The target is a C2 domain-containing protein from Bacillus.

Target sequence: MDFIAYNRAHLNNRRIRKLDDKVMVFVVPSIVQVGIVRTELRFPYEGELIDAYVTCGTMGESKTCIDIERCSQSSYDTTPIWNSILADELVIDGKSKSNRTSSTPYSFKPSQLAVNRDDHFRINIKEVGKGVKDITVELVIELALEE

Starting binder sequence: DDFDLRSPEFRAFLRRALRGLRDRIRRFFAGEPFDDDIREFARFGIRVDINRDRGRVRFTLPDGRVHNVNVN

The two are predicted to dock like this:
């Protein structure tokens, strides 16, 4: 009997729900400007895109629109090519604190749902509501179980 | 069942449907029915996939784009 396989199945039934998800966090402090945010975070595991979430510390007077882009490790090592993972961007309405209290939902591109080991991610700010400050973006990735 | 994702009707439906959606899903996982909501999403070509173990509902639009609601 494979003791490791048995214990893994048993533990996975009880704990995988809590241990399978990882959150990447991007912080854009203070004044927010249109353009690429140069923080390029590596996700070191295989997984699937599960959720995206954005907040602001200070509300804008109009909407703020945020994209998330991905670059494979091989591209990153040679000539980086960044592709959007969102079909519909993250939107914070004016006078709102998050996309969850905003009227426009995000969506993932179906071709981008799979996350490869060592994919890099960055934020691309597409539109800035007047006066918005302190943007935090969360990207939730469910880890792939055992290779 | 032709679905125009950019039509005012489709976009108005999405805005209405997403208001309070997290709370409705939490109530669904707590035992309240969600069948009428699923039926209405289906009228607009949106597939609803429920994962109770993960506290997650996946909405797949007619062109395949995906919106998830996680209520953990």
């Amino acid at each position: 009997m494979d003791f490791i396989a048995y214990n893994r199945a048993h533990l996975n039934n009880r704990r995988i729900r809590k241990l399978d998800d990882k959150v990447m966090v991007f912080v854009v402090p203070s004044i927010v400007q249109v353009g690429i945010v140069r923080t390029e975070l590596r996700f070191p595991y295989e997984g699937e895109l599960i959720d995206a979430y954005v907040t602001c510390g200070t509300m804008g007077e109009s909407k703020t629109c945020i994209d998330i882009e991905r670059c494979s490790q091989s591209s990153y090592d040679t000539t980086p090519i960044w592709n959007s993972i969102l079909a519909d961007e993250l939107v914070i309405d004016g006078k709102s604190k998050s996309n969850r209290t905003s009227s426009t939902p995000y969506s993932f591109k179906p071709s981008q749902l799979a996350v490869n080991r060592d994919d890099h991610f960055r934020i691309n700010i597409k539109e800035v509501g007047k006066g918005v400050k302190d943007i935090t973006v969360e990207l939730v990735i469910e880890l792939a179980l055992e290779e | 069942d032709d679905f125009d994702l950019r039509s005012p009707e489709f976009r108005a439906f999405l805005r209405r449907a997403l208001r309070g959606l997290r709370d409705r899903i939490r109530r669904f996982f707590a035992g309240e029915p969600f069948d009428d909501d699923i039926r209405e999403f289906a009228r607009f070509g949106i597939r609803v996939d429920i994962n109770r173990d993960r506290g997650r509902v996946r909405f797949t639009l007619p062109d395949g784009r995906v919106h998830n609601v996680n209520v953990n």

All structures and effects described here are computed rather than measured, with each swap judged by comparing predicted interfaces.

The first candidate changes the binder's asparagine 70 to aspartate. Asn70, on strand 3, lies against the target's Asp51 and hydrogen-bonds to it. The predicted verdict on binding: much worsened. The variant has no reliable placement on the target. The likely reason is that aspartate cannot donate a hydrogen bond as the amide does, and brings a negative charge up to an acidic residue. The starting design remains the running best.

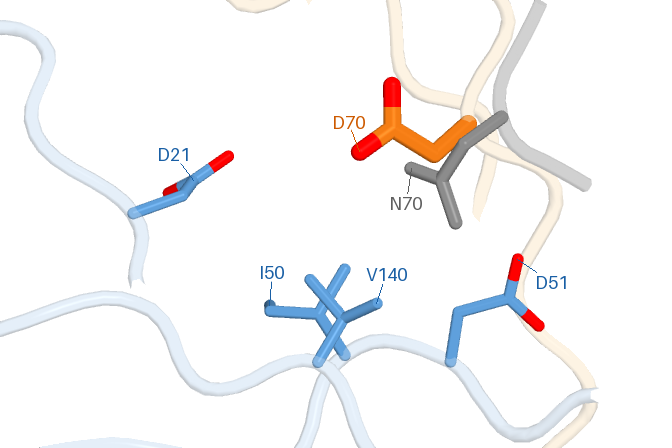
Asparagine 70 to aspartate near the target's Asp21, Ile50, Asp51 and Val140, with the old side chain in gray, the new one in orange and target residues in blue. Throughout, dashed lines are the polar contacts of just the one model drawn; the text follows the consensus of the predictions, so the two can differ.

On helix 1, a candidate changes leucine 18 to tyrosine. Leu18 rests on the target's Pro105. Given this swap, the variant is expected to far surpass the running best in binding the target. Tyr18 keeps the proline contact, extends along the target's Ser103 and Thr104, and hydrogen-bonds to the backbone of Asn99. A longer aromatic side chain with a polar tip probably suits this loop because it can both cover the surface and reach a backbone partner. Tyr18 is carried forward.

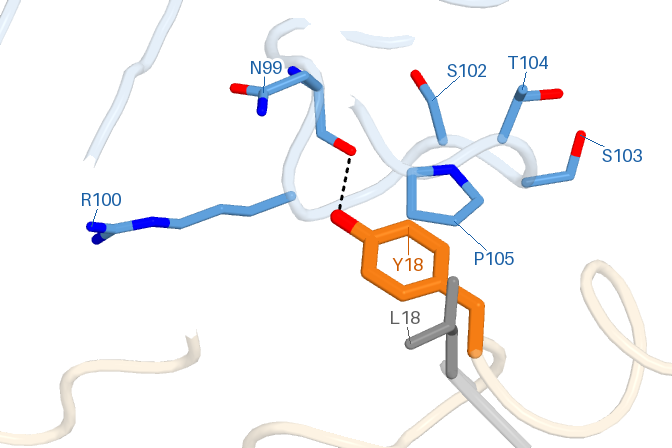
Leucine 18 to tyrosine, with the target's Asn99, Arg100 and Ser102 through Pro105.

The next swap is arginine 22 to glutamate, on helix 2. Arg22 leans on the target's Arg100, putting like charges close together. Set against the running best, predicted binding is weaker. Glu22 forms a salt bridge with Arg100, and the binder's Arg56 gains one with the target's Asp21, so the contacts do not explain the decline. Possibly an exposed charge pair is worth less than the side-chain packing it replaces. Arg22 stays.

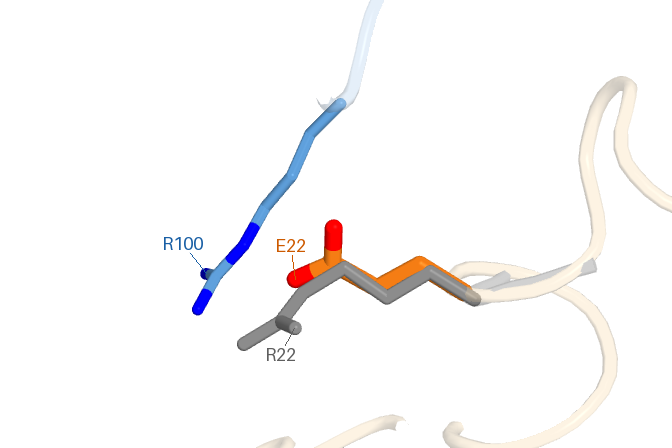
Arginine 22 to glutamate, with the target's Arg100.

On strand 3, a candidate changes glycine 64 to methionine. Gly64 only grazes the target's Pro110. Introduced into the running best, the change is predicted to impair binding severely. No dependable complex emerges. There may be too little room beside the proline for a long side chain, or the binder's backbone may need a shape that glycine adopts most easily. The swap is dropped.

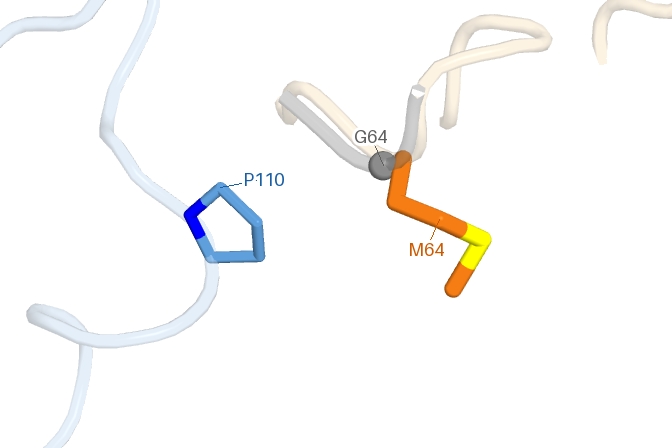
Glycine 64 to methionine, with the target's Pro110.

Another candidate changes arginine 58 to asparagine. Arg58 reaches from strand 2 to form a salt bridge with the target's Glu48. The binder with this swap is predicted to underperform the running best by a wide margin. Its position on the target becomes uncertain. Asparagine is shorter and neutral, so losing the charge pair is the probable cause, and Arg58 is kept.

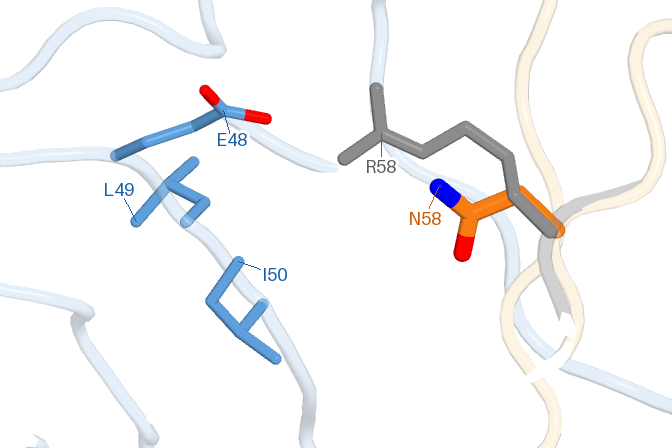
Arginine 58 to asparagine, with the variant laid onto the earlier design's pose beside the target's Glu48, Leu49 and Ile50.

Back on strand 3, the swap is arginine 65 to valine. Arg65 lies along the target's Ala87, Asp88 and Ser107 and forms a salt bridge with Asp88. Due to this change, the modelled interaction is badly undermined. The variant cannot be placed with confidence. Valine generally suits strands, but it has neither the length to cover this patch nor a charge for Asp88, which likely accounts for the loss. The running best is unchanged.

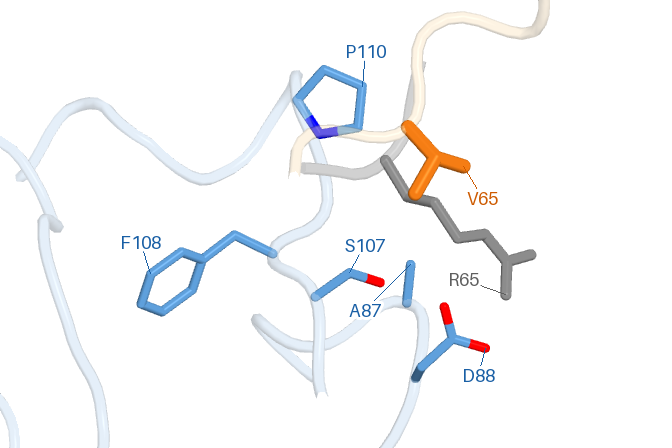
Arginine 65 to valine, with the target's Ala87, Asp88, Ser107, Phe108 and Pro110.

At the same position, a candidate changes arginine 65 to lysine, putting a different basic residue where arginine pairs with the target's Asp88. The computed verdict on binding: much worsened. Again there is no trustworthy bound arrangement, so positive charge alone appears insufficient. Arginine's longer reach and flat guanidinium group, which can donate several hydrogen bonds, may be what this patch needs. Arg65 stays.

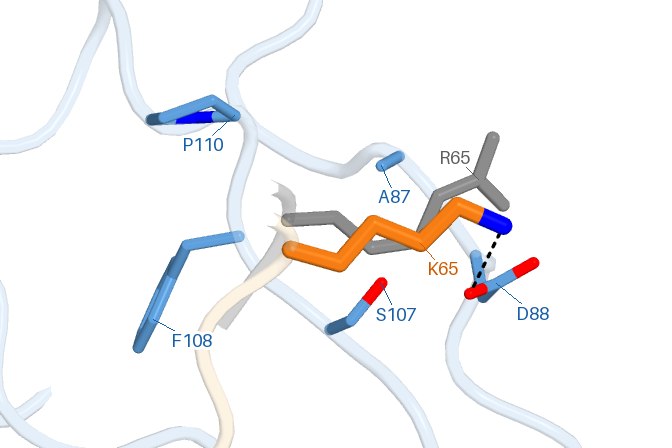
Arginine 65 to lysine, with the target's Ala87, Asp88, Ser107, Phe108 and Pro110.

The following candidate changes glycine 64 to alanine, adding just a methyl group where the binder skims the target's Pro110. Given this swap, the variant is expected to fall short of the running best. Ala64 settles against Pro110 and the binder's Val66 gains contact with the target's Leu113, but the binder's Arg65 loses touch with Ser107. This suggests that even a small side chain shifts the strand and disturbs its neighbor. Gly64 is retained.

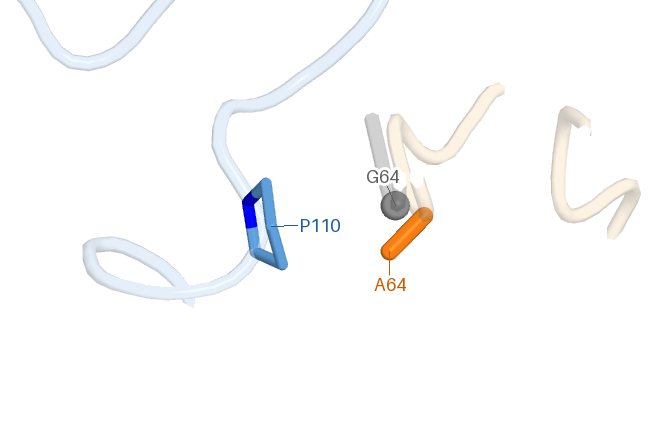
Glycine 64 to alanine, with the target's Pro110.

Next comes glycine 64 to valine, a branched side chain at that same light contact with the target's Pro110. Compared with the running best, predicted binding is far weaker. The variant finds no well-defined position on the target. Valine is bulky close to the backbone, so it plausibly aggravates whatever crowding or strain alanine introduces. It is not adopted.

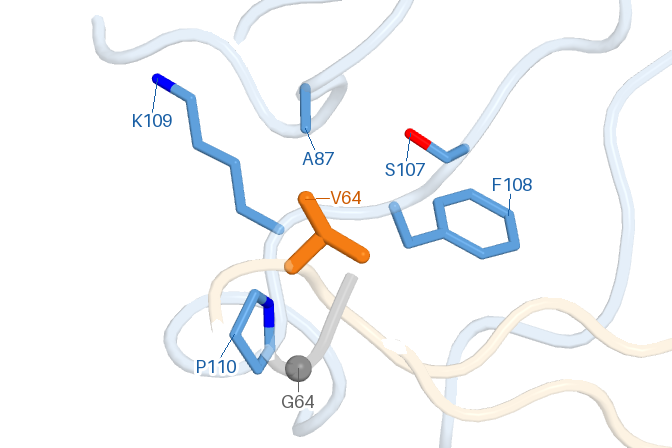
Glycine 64 to valine, with the variant laid onto the earlier design's pose beside the target's Ala87 and Ser107 through Pro110.

On helix 1, a candidate changes arginine 15 to tryptophan. Arg15 makes only glancing contact with the target's Ser103. Placed in the running best, the change greatly impairs predicted binding. Trp15 has the same faint contact, while the binder's Arg54 gains a hydrogen bond to the backbone of the target's Leu19. Neither observation explains so large a drop, though the bulky ring may fit poorly at this edge. Arg15 stays.

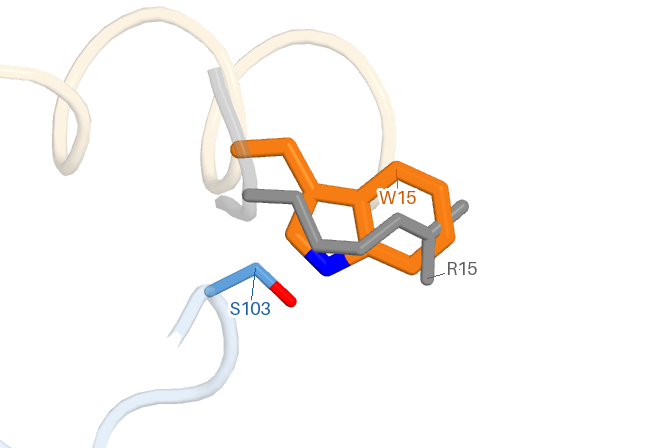
Arginine 15 to tryptophan, with the target's Ser103.

On strand 3, the swap is histidine 67 to glutamine. His67 sits against the target's Pro105 and Tyr106 and hydrogen-bonds to the Tyr106 backbone. The binder with glutamine is expected to underperform the running best substantially. No convincing docked structure results. Glutamine can also form hydrogen bonds, so the missing feature is probably the rigid, flat ring, which can pack and aim a hydrogen bond at once. His67 is kept.

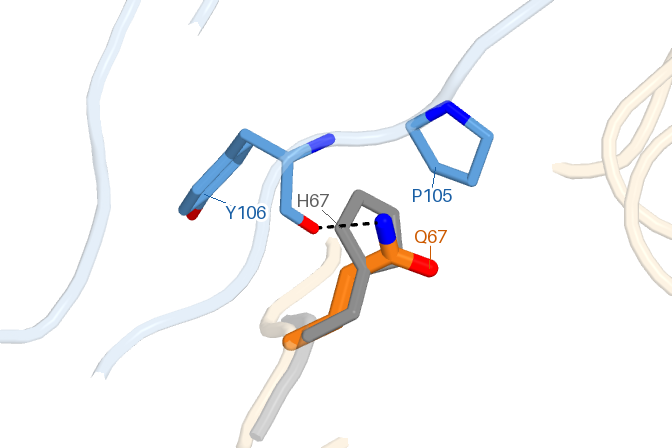
Histidine 67 to glutamine, with the target's Pro105 and Tyr106.

In a binder loop, a candidate changes arginine 52 to glycine. Arg52 has no persistent contact with the target. Due to this swap, the predicted interaction is heavily undermined. Gly52 has no lasting contact either, but the binder's Tyr18 loses its hydrogen bond to the target's Asn99 and its contacts with Ser103 and Thr104. The effect seems indirect: glycine may loosen the loop and alter how the binder sits. Arg52 stays.

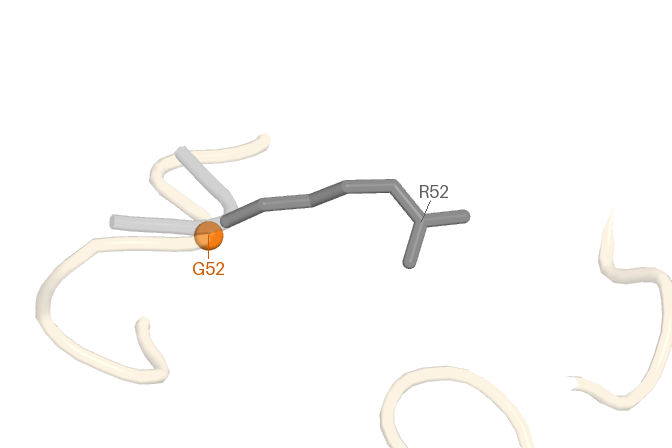
Arginine 52 to glycine, with no target residue close enough to be drawn.

Returning to helix 2, a candidate changes arginine 22 to tyrosine, where the arginine lies against the target's like-charged Arg100. The predicted verdict on binding: improved. Tyr22 keeps the contact with Arg100 without the repulsion, and aromatic rings generally make good partners for arginine. The binder's Arg56 also gains a salt bridge with the target's Asp21, but it does so with glutamate at position 22 too, so the ring is the likelier source of the benefit. Tyr22 joins Tyr18 in the running best.

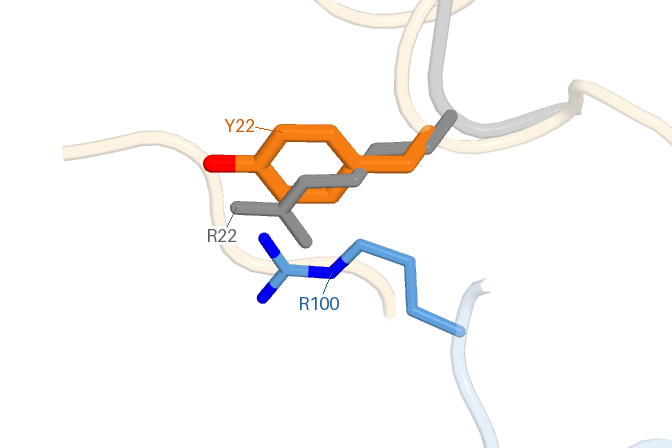
Arginine 22 to tyrosine, with the target's Arg100.

The next candidate changes arginine 65 to threonine, a small polar residue where arginine spans the target's Ala87, Asp88 and Ser107. Given this swap, the variant is expected to fall far short of the running best. Thr65 touches only Ala87, and the salt bridge to Asp88 is gone. As with valine and lysine, the result points to a need for arginine's particular combination of reach, shape and charge. The swap is discarded.

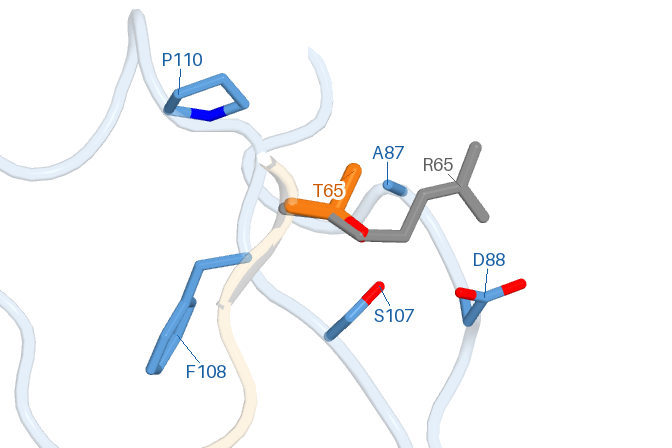
Arginine 65 to threonine, with the target's Ala87, Asp88, Ser107, Phe108 and Pro110.

Another candidate changes arginine 54 to histidine. From its loop, Arg54 forms salt bridges with the target's Asp20 and Glu142. Relative to the running best, computed binding is weaker. His54 merely brushes the target's Lys18, Asp20 and Glu142. Being shorter and mostly uncharged at neutral pH, it presumably cannot engage the acidic residues as arginine does. Arg54 is retained.

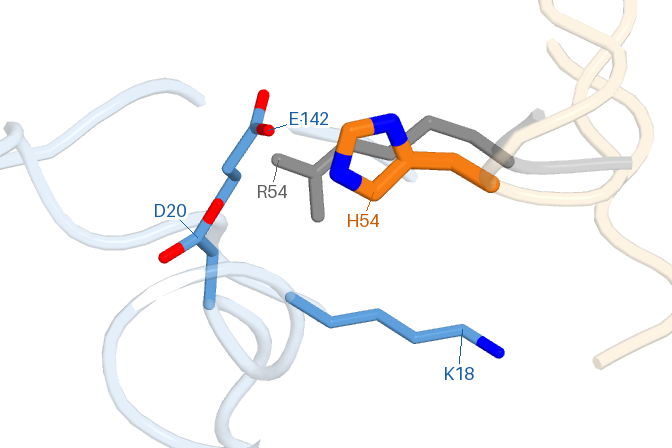
Arginine 54 to histidine, with the target's Lys18, Asp20 and Glu142.

On helix 1, the swap is arginine 15 to threonine, at the binder's faint contact with the target's Ser103. Made in the running best, the change leaves predicted binding about the same. Thr15 grazes Ser103 much as arginine does. The position therefore seems to contribute little directly, and tryptophan's penalty more likely reflects the added ring than the lost charge. With no clear gain, Arg15 stays.

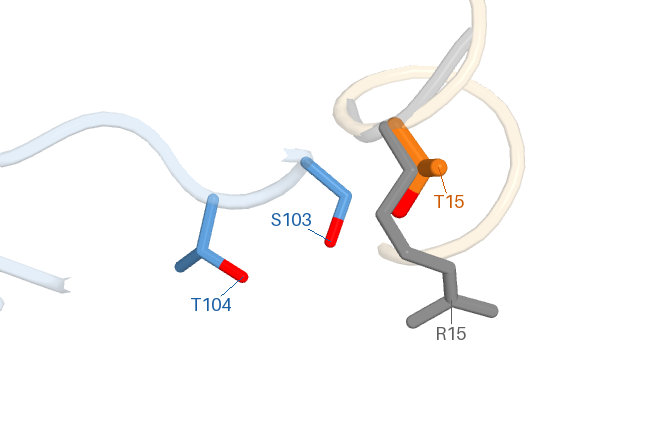
Arginine 15 to threonine, with the target's Ser103 and Thr104.

A further candidate changes glycine 64 to leucine, on strand 3 where glycine just reaches the target's Pro110. The binder with leucine is predicted to underperform the running best by a long way. Its placement on the target is unresolved. Like methionine and valine, leucine does worse than alanine, consistent with a tight spot or a backbone that depends on glycine. Gly64 is kept.

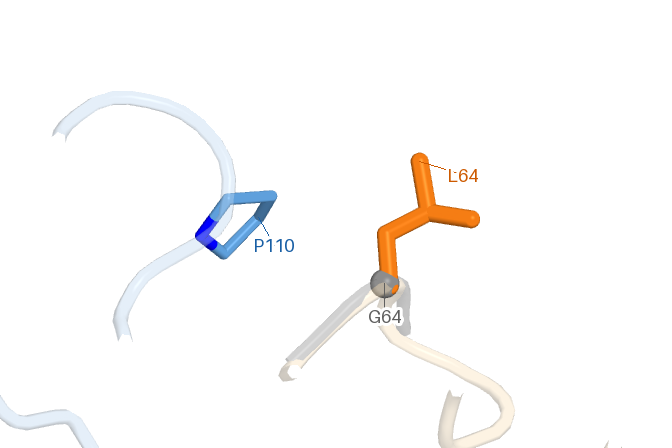
Glycine 64 to leucine, with the variant laid onto the earlier design's pose beside the target's Pro110.

The best design overall carries leucine 18 to tyrosine and arginine 22 to tyrosine. It has a confidently modelled interface and is predicted to bind far better than the starting design.

Final binder sequence: DDFDLRSPEFRAFLRRAYRGLYDRIRRFFAGEPFDDDIREFARFGIRVDINRDRGRVRFTLPDGRVHNVNVN

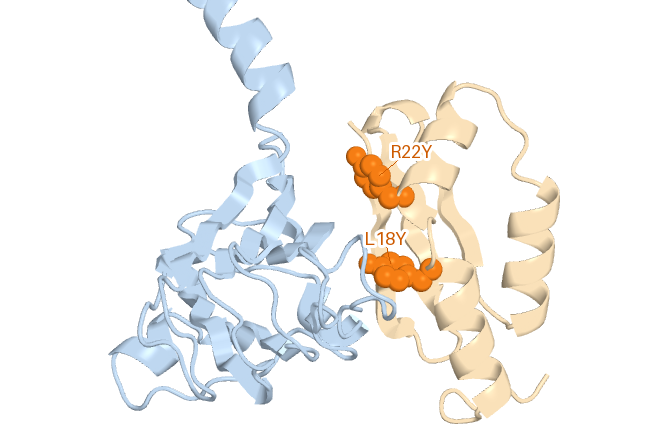
The whole final complex, with the target in pale blue, the binder in pale orange and the side chains that differ from the start as orange spheres.

Against this target, the predictions favor a binder whose strand 3 lies closely along the surface. Arg65 pairs with the target's Asp88, His67 sets its ring against Pro105 and Tyr106, and the neutral amide of Asn70 hydrogen-bonds to Asp51. The binder's Val66 and Asn68, neither of which is varied, add hydrogen bonds to the target's backbone at Phe108, Ile50 and Tyr106.

The predictions also favor long, positive side chains opposite the target's acidic residues: Arg54 for Asp20 and Glu142, and Arg58 for Glu48, with the untested Arg56 bridging Asp21 and Glu142. Along the target's loop from Asn99 to Pro105, they favor aromatic residues on the binder's helices, with Tyr18 covering the loop and bonding to its backbone and Tyr22 resting on Arg100.

In the binder, the predictions argue against any of the tested side chains in place of Gly64, an acid at 22 or 70, and shorter substitutes for Arg54, Arg58 or Arg65, including lysine at 65. They also disfavor glutamine at 67, tryptophan at 15 and glycine at 52, even though those last two positions have little or no direct contact with the target.